# A Minibinder on RNA 2',3'-Cyclic Phosphodiesterase: What Each Mutation Did at the Interface

The target is RNA 2',3'-cyclic phosphodiesterase from the FCB group, and the sequence shown may be one domain of it.

Target sequence: MADKRTFIAIPLPDAIKEHLKRVQTLLEPVSEGIKWTDPELLHITLKFLGDTPDWLLDDVRAEFRRIVAHVEPFQLQLNELGQFPKEGDPRILWAGLQRSPSKVYRLSDELNTGFIAMGFDDTGKRFLPHITLGRIKHKIHEEFLPLYYDIKLEPEIFQVNRIIWYESCYRQGKLTYLQLEEFNLKSQ

The binder is a minibinder of 67 residues, built mainly from helices.

Starting design: MKIYILDGFEFTEESLLSFFEEADAARNGGSELADEAAYALQDLMRDDALAEALYKEFRRRLREARR

Here is the predicted structure of the unmutated complex.
Amino acid sequence: MADKRTFIAIPLPDAIKEHLKRVQTLLEPVSEGIKWTDPELLHITLKFLGDTPDWLLDDVRAEFRRIVAHVEPFQLQLNELGQFPKEGDPRILWAGLQRSPSKVYRLSDELNTGFIAMGFDDTGKRFLPHITLGRIKHKIHEEFLPLYYDIKLEPEIFQVNRIIWYESCYRQGKLTYLQLEEFNLKSQ
Amino acid sequence: MKIYILDGFEFTEESLLSFFEEADAARNGGSELADEAAYALQDLMRDDALAEALYKEFRRRLREARR
């Protein structure tokens, strides 16, 4: 009955989630004003769909499969820590990506194009692949940014083997991402 | 004065509209700052249904306004 709030993303391997959890833990003593992303929820968003009516679910699934069917497995690598906006007070803290970020960009662009045609919002033209680590709620500790940028993020490589269509919902008061569809990427 | 709590973040009506306007500018080839606001808005809407509802209403009113 109720519409699902949905998005399409690259899931992260447990090793990457644990690596980023260690970064969050290291910063915890100076993290006042920061809402850290639950490490279990870390991901790379490709397309935010938002409210997805029940009567569209089969069509969304078909379009999702059509777009990702041509995607082969690829590698990504953690890069530097960053923030949005880059100047002034941050709203978002993130971990960057390298090795094949253009593949993430192209996939995001293809998803955006396909889903605009179905009536979903255009999510903009300058996509930057990233992993949101946390969001700023209010004034942060004066030592936070110096310590944040002193962290040397290990440039860990990981395989992208699947793309997932998620529902974002609350279960028992806790934010949860439920898998609506998992697409396993194949060579060729 | 109206106060919205969206995913635990506090907004006045004025600050929320300013945030929506900033994020919406990205749709028309806005600055890098507009793109960065759009990312923040997407994160918020992913995790808060009221935030998404309010933004869609903002967009609806924007489309109906005569320019």

All structures here were computed, not measured, and every binding effect described is likewise a computational prediction.

The target's site combines strands and loops. It is rich in positive charge (Lys35, Arg91, Arg135) but also has greasy and aromatic patches, notably Phe48, Phe84 and Pro85. In the modelled starting pose, the binder's helix 2 crosses the middle. Its Tyr39 lies on the target's Phe84, Phe127 and Leu128, and its Arg46 sits among Phe7, His43, Phe48 and Tyr177. At one edge, binder residues Asp7 and Phe9 meet the target's Lys35 and Arg135. At the other, binder helix 1 places Glu22 against Arg91 and Arg27 near Asp122. Binder helix 3 brings Glu52 to the target's Arg5, Gly50 and Asp51.

Each trial below is compared with the parent sequence, meaning the best design up to that point.

## Trial 1: Tyrosine 39 to phenylalanine, with arginine 46 to alanine

The pair of mutations, tyrosine 39 to phenylalanine and arginine 46 to alanine, was predicted to weaken binding greatly, so the parent sequence stayed. In the parent, the side chain of Tyr39 hydrogen-bonded to the target's backbone at Arg126 and Leu128, while Arg46 packed on Phe7, His43, Phe48 and Tyr177. The model could not place either new side chain reliably. Phenylalanine has no hydroxyl and alanine is far smaller than arginine, so both changes may have cost something, but the pair cannot show which mattered more.

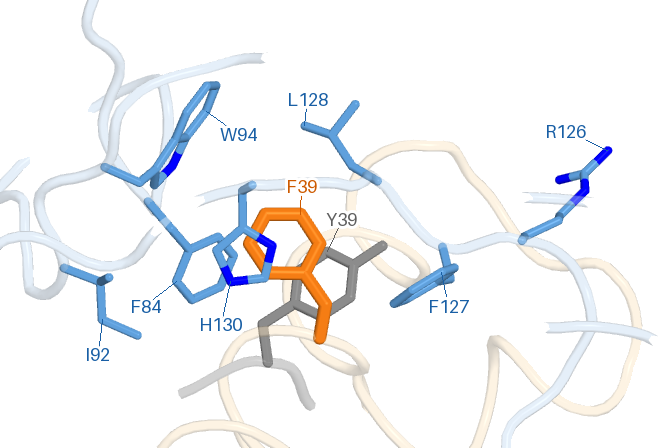
Close-up of tyrosine 39 to phenylalanine, with the old side chain in gray, the new one in orange and target residues including Phe84, Arg126 and Leu128 in blue. Throughout, dashed lines are the polar contacts of just the one model drawn; the description keeps to bonds found in a majority of the models.

## Trial 2: Glutamate 52 to glutamine

The glutamine 52 variant's predicted binding fell far short of the parent sequence, which was kept. Glu52, on helix 3, had packed on the target's Arg5, Phe48, Gly50 and Asp51, and its side chain had hydrogen-bonded to the backbone of Asp51. Glutamine is nearly the same size and still polar, but uncharged. Losing a negative charge near Arg5 may have hurt, though Glu52 also sat close to the like-charged Asp51. With no dependable pose for the variant, the contacts do not settle the matter.

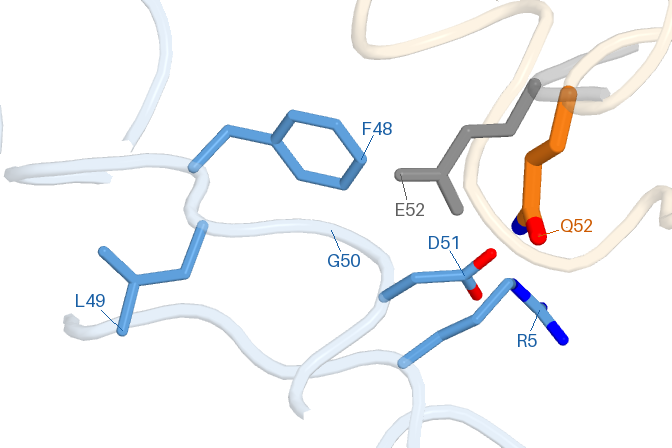
Close-up of glutamate 52 to glutamine, laid onto the earlier design's pose, beside the target's Arg5, Phe48, Gly50 and Asp51.

## Trial 3: Arginine 27 to isoleucine

With arginine 27 changed to isoleucine, the target was expected to be held more weakly, and the parent sequence remained in place. Arg27 lies on helix 1, where its side chain hydrogen-bonded to the backbone of the target's Asp122. Isoleucine can neither make that bond nor offer a positive charge to this acidic loop, which probably explains the loss. Its own position was not confidently modelled.

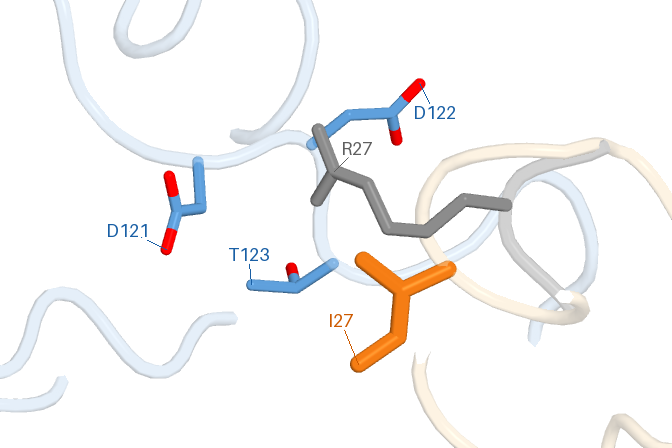
Close-up of arginine 27 to isoleucine, near the target's Asp121, Asp122 and Thr123.

## Trial 4: Glutamate 36 to valine

The mutation tested was glutamate 36 to valine. This binder was predicted to bind much more strongly than the parent sequence, so valine 36 was carried forward. On helix 2, Glu36 had rested on the target's Phe84 and Pro85 and hydrogen-bonded to the backbone of Lys86. Valine kept the packing and added Arg91. The binder's Glu32 took over the hydrogen bond to Lys86's backbone, though it gave up its salt bridge with that lysine. Phe9 also lost Ile136, and Asp43 its hydrogen bond to Thr132. A nonpolar side chain plausibly suits the Phe84 and Pro85 surface better than a charged one.

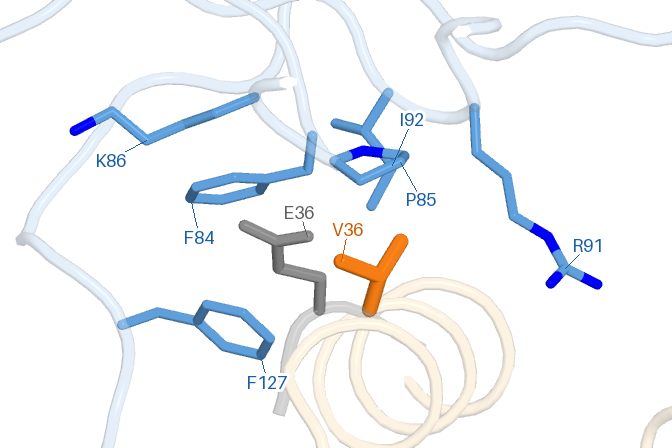
Close-up of glutamate 36 to valine, beside the target's Phe84, Pro85, Lys86 and Arg91.

## Trial 5: Aspartate 47 to tyrosine

The binder bearing aspartate 47 to tyrosine did far worse than the parent sequence in the prediction and was set aside. Asp47, near the end of helix 2, had formed a salt bridge with the target's Arg135, hydrogen-bonded to Tyr177 and packed on Leu175. Its backbone also bonded to Tyr170. Tyrosine is much bulkier and carries no negative charge for Arg135, a likely reason for the drop. No trustworthy placement emerged for the new ring.

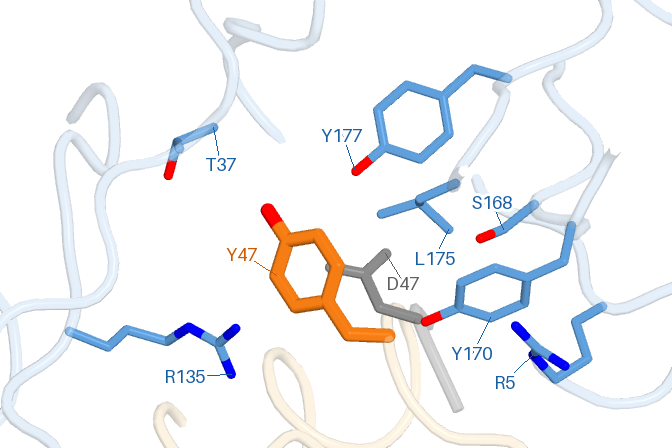
Close-up of aspartate 47 to tyrosine, near the target's Arg135, Tyr170, Leu175 and Tyr177.

## Trial 6: Valine 36 to isoleucine

Changing valine 36 to isoleucine was predicted to weaken binding greatly, and valine stayed. Isoleucine still packed on the target's Phe84 and Pro85, but contact with Arg91 was gone. Its neighbors suffered too: Glu32 lost both Pro85 and its hydrogen bond to Lys86's backbone, and Tyr39 came off Phe84. Isoleucine is only slightly larger and just as nonpolar, so the space here may be tight.

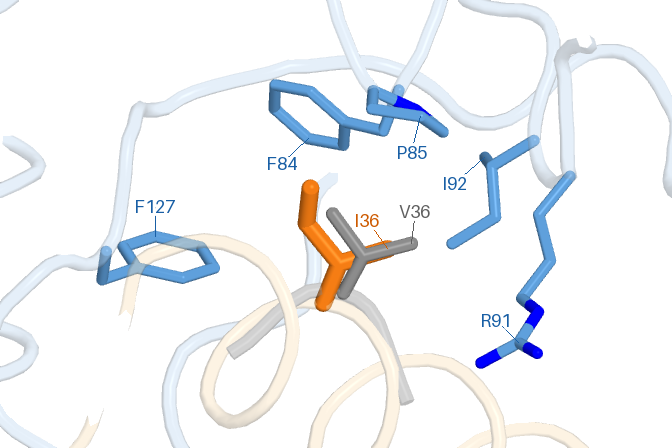
Close-up of valine 36 to isoleucine, beside the target's Phe84, Pro85 and Arg91.

## Trial 7: Alanine 49 to glycine, with leucine 50 to glutamate

The variant with alanine 49 to glycine and leucine 50 to glutamate was predicted to bind better than the parent sequence, a plain gain, and both mutations were carried forward. Yet residue 49 only grazed the target's Arg5 before and after, and residue 50 had no lasting contact either way. The changes appeared elsewhere. Binder Ala26 now packed on Lys125, and Arg27 packed on Thr123 and joined it backbone to backbone, while Asp35 lost Arg126 and Gln42 lost Thr123. The local contacts do not explain the gain, and it cannot be assigned to either mutation.

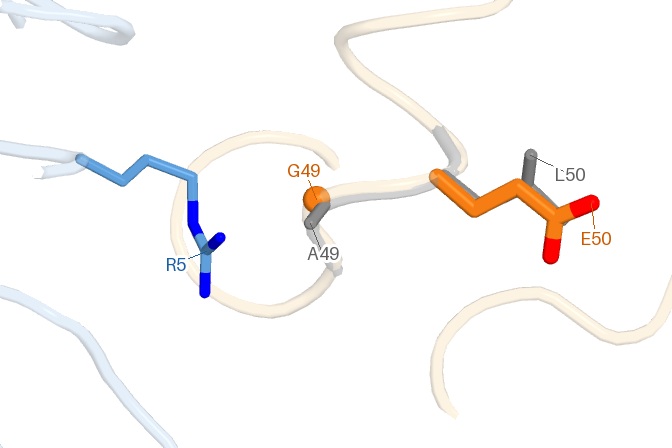
Close-up of alanine 49 to glycine and leucine 50 to glutamate, near the target's Arg5.

## Trial 8: Glutamate 52 to valine

With glutamate 52 changed to valine, the target was expected to be held far more weakly, so the parent sequence stood. Glu52 had packed on the target's Gly50 and Asp51 and hydrogen-bonded to Asp51's backbone. Valine made only fleeting contact with Arg5 and Asp51. The whole pose shifted, and Ala26 and Ala38 lost Lys125 while Arg27 lost its backbone pairing with Thr123. Valine has neither the charge nor the hydrogen-bonding side chain of glutamate, which likely contributed.

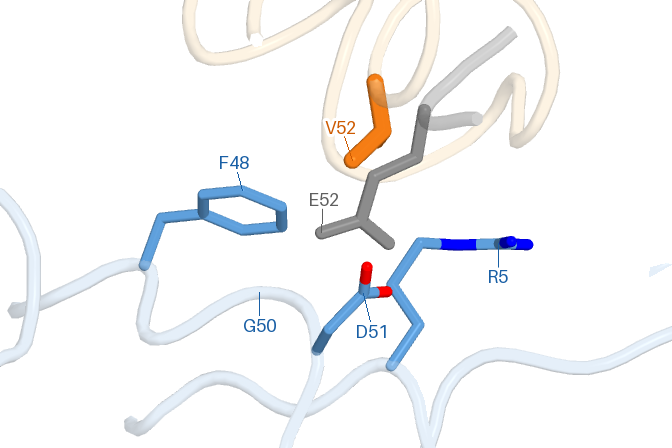
Close-up of glutamate 52 to valine, beside the target's Arg5, Phe48, Gly50 and Asp51.

## Trial 9: Alanine 38 to tyrosine, with arginine 46 to tryptophan

This trial combined alanine 38 to tyrosine with arginine 46 to tryptophan. The binder was predicted to bind much more weakly than the parent sequence, which was retained. Small Ala38 had packed on the target's Lys125. Arg46 had hydrogen-bonded to Tyr177 and packed on Phe7, His43 and Phe48, with its backbone bonded to Arg5 and Ser168. Both replacements are bulky, and crowding is possible, but neither was placed with confidence and their effects cannot be separated.

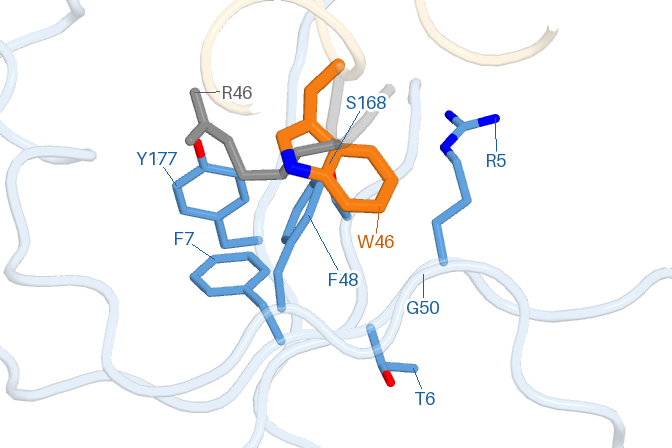
Close-up of arginine 46 to tryptophan, among the target's Phe7, Phe48, Ser168 and Tyr177.

## Trial 10: Phenylalanine 9 to leucine, with aspartate 43 to arginine

The binder bearing phenylalanine 9 to leucine and aspartate 43 to arginine performed far worse than the parent sequence in the prediction and went no further. Phe9, on strand 2, had packed on the target's Lys35, Arg135 and Lys137, and Asp43 had lain against Arg135. Arginine at 43 would bring positive charge toward Arg135, and leucine lacks an aromatic ring. Either could have done harm. The new side chains had no reliable pose, and the blame cannot be divided.

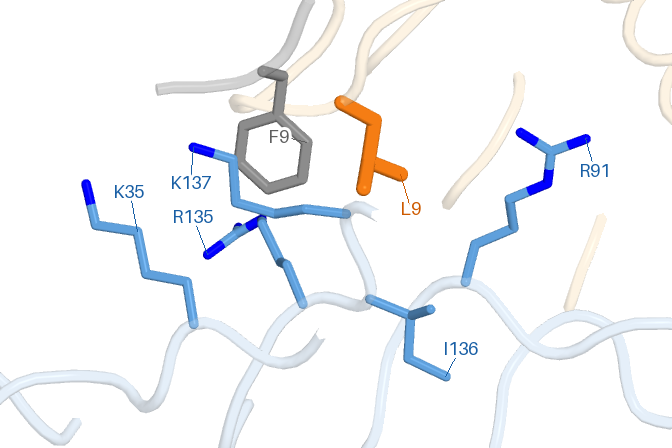
Close-up of phenylalanine 9 to leucine, near the target's Lys35, Arg135 and Lys137.

## Trial 11: Tyrosine 39 to phenylalanine

On its own, tyrosine 39 to phenylalanine was predicted to weaken binding, plainly rather than drastically, and tyrosine was kept. Phenylalanine still packed on the target's Phe84 but lost Lys125 and His130, along with the hydrogen bonds to the backbone of Arg126 and Leu128. On helix 1, Ala26 lost Lys125 and Arg27 lost Thr123. The missing hydroxyl is the simplest explanation, since the two side chains are otherwise alike.

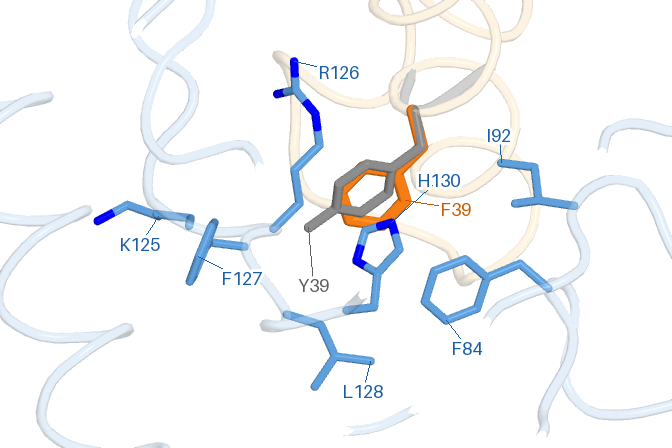
Close-up of tyrosine 39 to phenylalanine, beside the target's Phe84, Lys125, Arg126, Leu128 and His130.

## Trial 12: Phenylalanine 9 to valine

The valine 9 variant's predicted binding was far below that of the parent sequence, which was kept. Of Phe9's packing on the target's Lys35, Arg135 and Lys137, valine retained only Lys137. Binder Ala40 gained Ile92 and Asp43 a hydrogen bond to Thr132, but Ala26 lost Lys125 and Arg27 lost Thr123. Valine is smaller and not aromatic, so it probably covers these long, charged side chains less well.

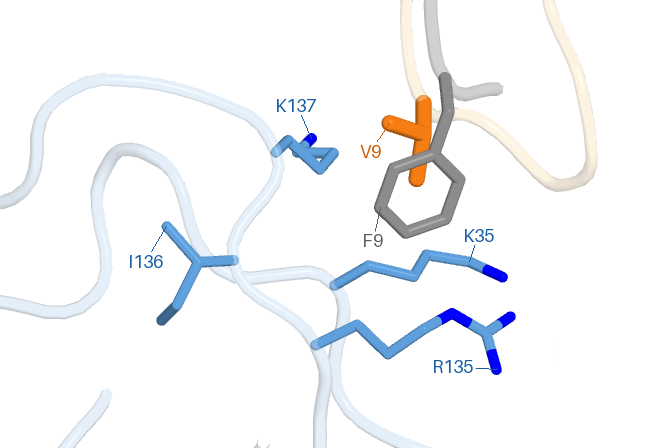
Close-up of phenylalanine 9 to valine, near the target's Lys35, Arg135 and Lys137.

## Trial 13: Glutamate 52 to alanine

With glutamate 52 changed to alanine, the target was expected to be held far more weakly, and glutamate remained. The parent's packing on the target's Gly50 and Asp51, and its side-chain hydrogen bond to Asp51's backbone, had no dependable replacement in the model. Alanine is short, uncharged and unable to hydrogen-bond through its side chain, so a loss is understandable.

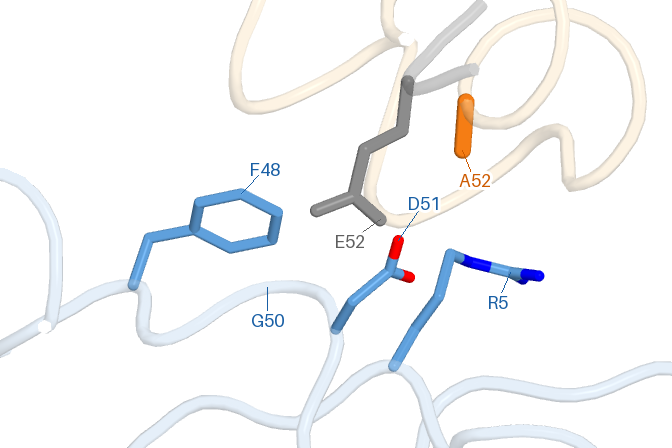
Close-up of glutamate 52 to alanine, beside the target's Arg5, Phe48, Gly50 and Asp51.

## Trial 14: Alanine 38 to methionine, with aspartate 48 to alanine

This trial paired alanine 38 to methionine with aspartate 48 to alanine. The binder was predicted to bind much more weakly than the parent sequence, which stayed. Ala38 had packed on the target's Lys125, and Asp48, in a loop, had only brushed Arg5. Methionine's extra length may not fit beside Lys125, but the uncertain pose and the second mutation leave that open.

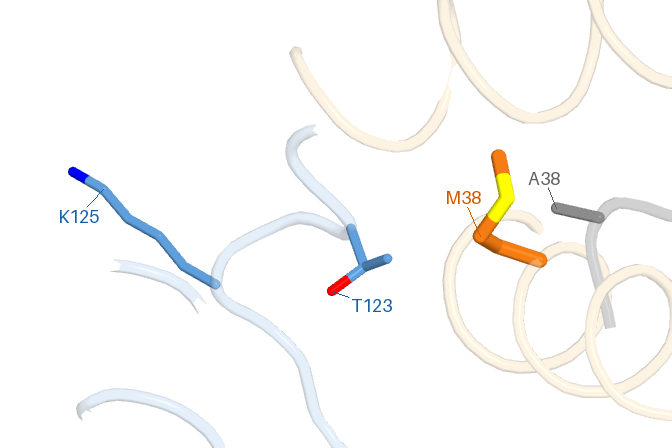
Close-up of alanine 38 to methionine, near the target's Thr123 and Lys125.

## Trial 15: Phenylalanine 9 to glutamate, with aspartate 48 to glutamine

The binder bearing phenylalanine 9 to glutamate and aspartate 48 to glutamine was predicted to do far worse than the parent sequence and was not adopted. Glu9 merely skimmed the target's Lys137, losing Lys35 and Arg135. There were gains: Gln48 hydrogen-bonded to Tyr170, and Asp7 formed a salt bridge with Lys137. Against them, Ala26 lost Lys125 and Arg27 lost its hydrogen bonds to Asp122 and Thr123. A negative charge amid positive ones apparently did not replace the ring's packing, though the paired mutation clouds the reading.

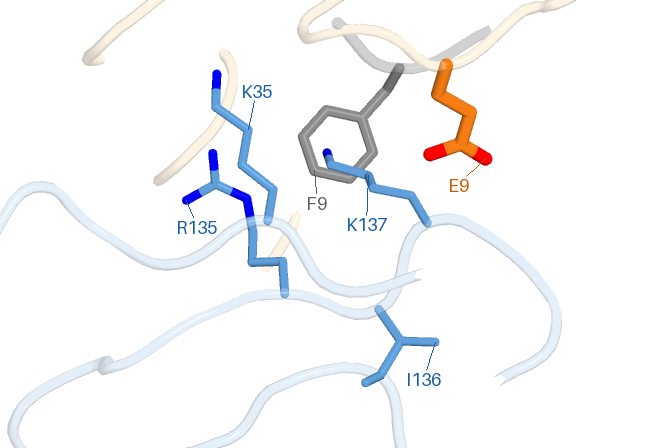
Close-up of phenylalanine 9 to glutamate, near the target's Lys35, Arg135 and Lys137.

## The best design

The best design overall was the one from trial 7, carrying valine 36, glycine 49 and glutamate 50. It was predicted to bind far better than the starting design, with a confidently modelled interface.

Final design: MKIYILDGFEFTEESLLSFFEEADAARNGGSELADVAAYALQDLMRDDGEAEALYKEFRRRLREARR

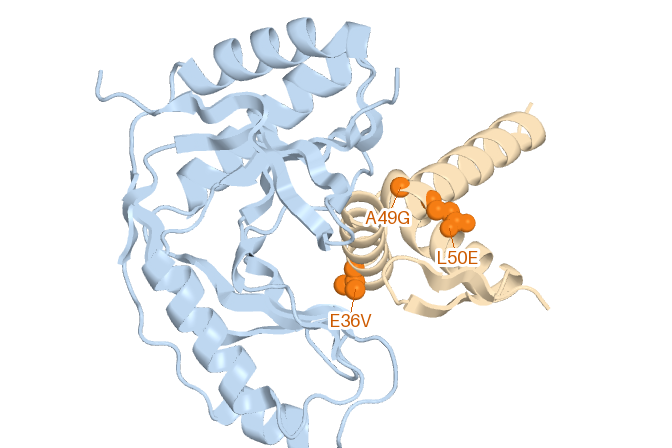
The whole final complex, with the target in pale blue, the binder in pale orange and the side chains that differ from the start as orange spheres.

## What this target wants from a binder

The predictions favor a compact nonpolar side chain at binder position 36, against the target's Phe84 and Pro85. Valine did better than both charged glutamate and slightly larger isoleucine.

At position 39 they favor tyrosine, which pairs aromatic packing on Phe84 with hydrogen bonds to the target's backbone. Phenylalanine keeps only part of that.

At position 9 they favor phenylalanine, packed against Lys35, Arg135 and Lys137. Valine alone was much weaker, and leucine and glutamate also failed to help, though each came with another mutation.

At position 52 they favor glutamate. Glutamine, valine and alanine all fell far short, and what they share is the loss of negative charge. Aspartate at 47 and arginine at 27 also look worth keeping, on the evidence of one replacement each.

Other lessons are softer. Arginine 46 is richly connected, and alanine 38 sits close to Lys125, but their replacements were tried only in pairs. The same holds for positions 43 and 48. Glycine 49 and glutamate 50 helped together, for reasons the contacts do not reveal.

What the predictions advise against is adding bulk at position 36, removing the charge at 52, or trading the aromatic ring at 9 for a smaller side chain.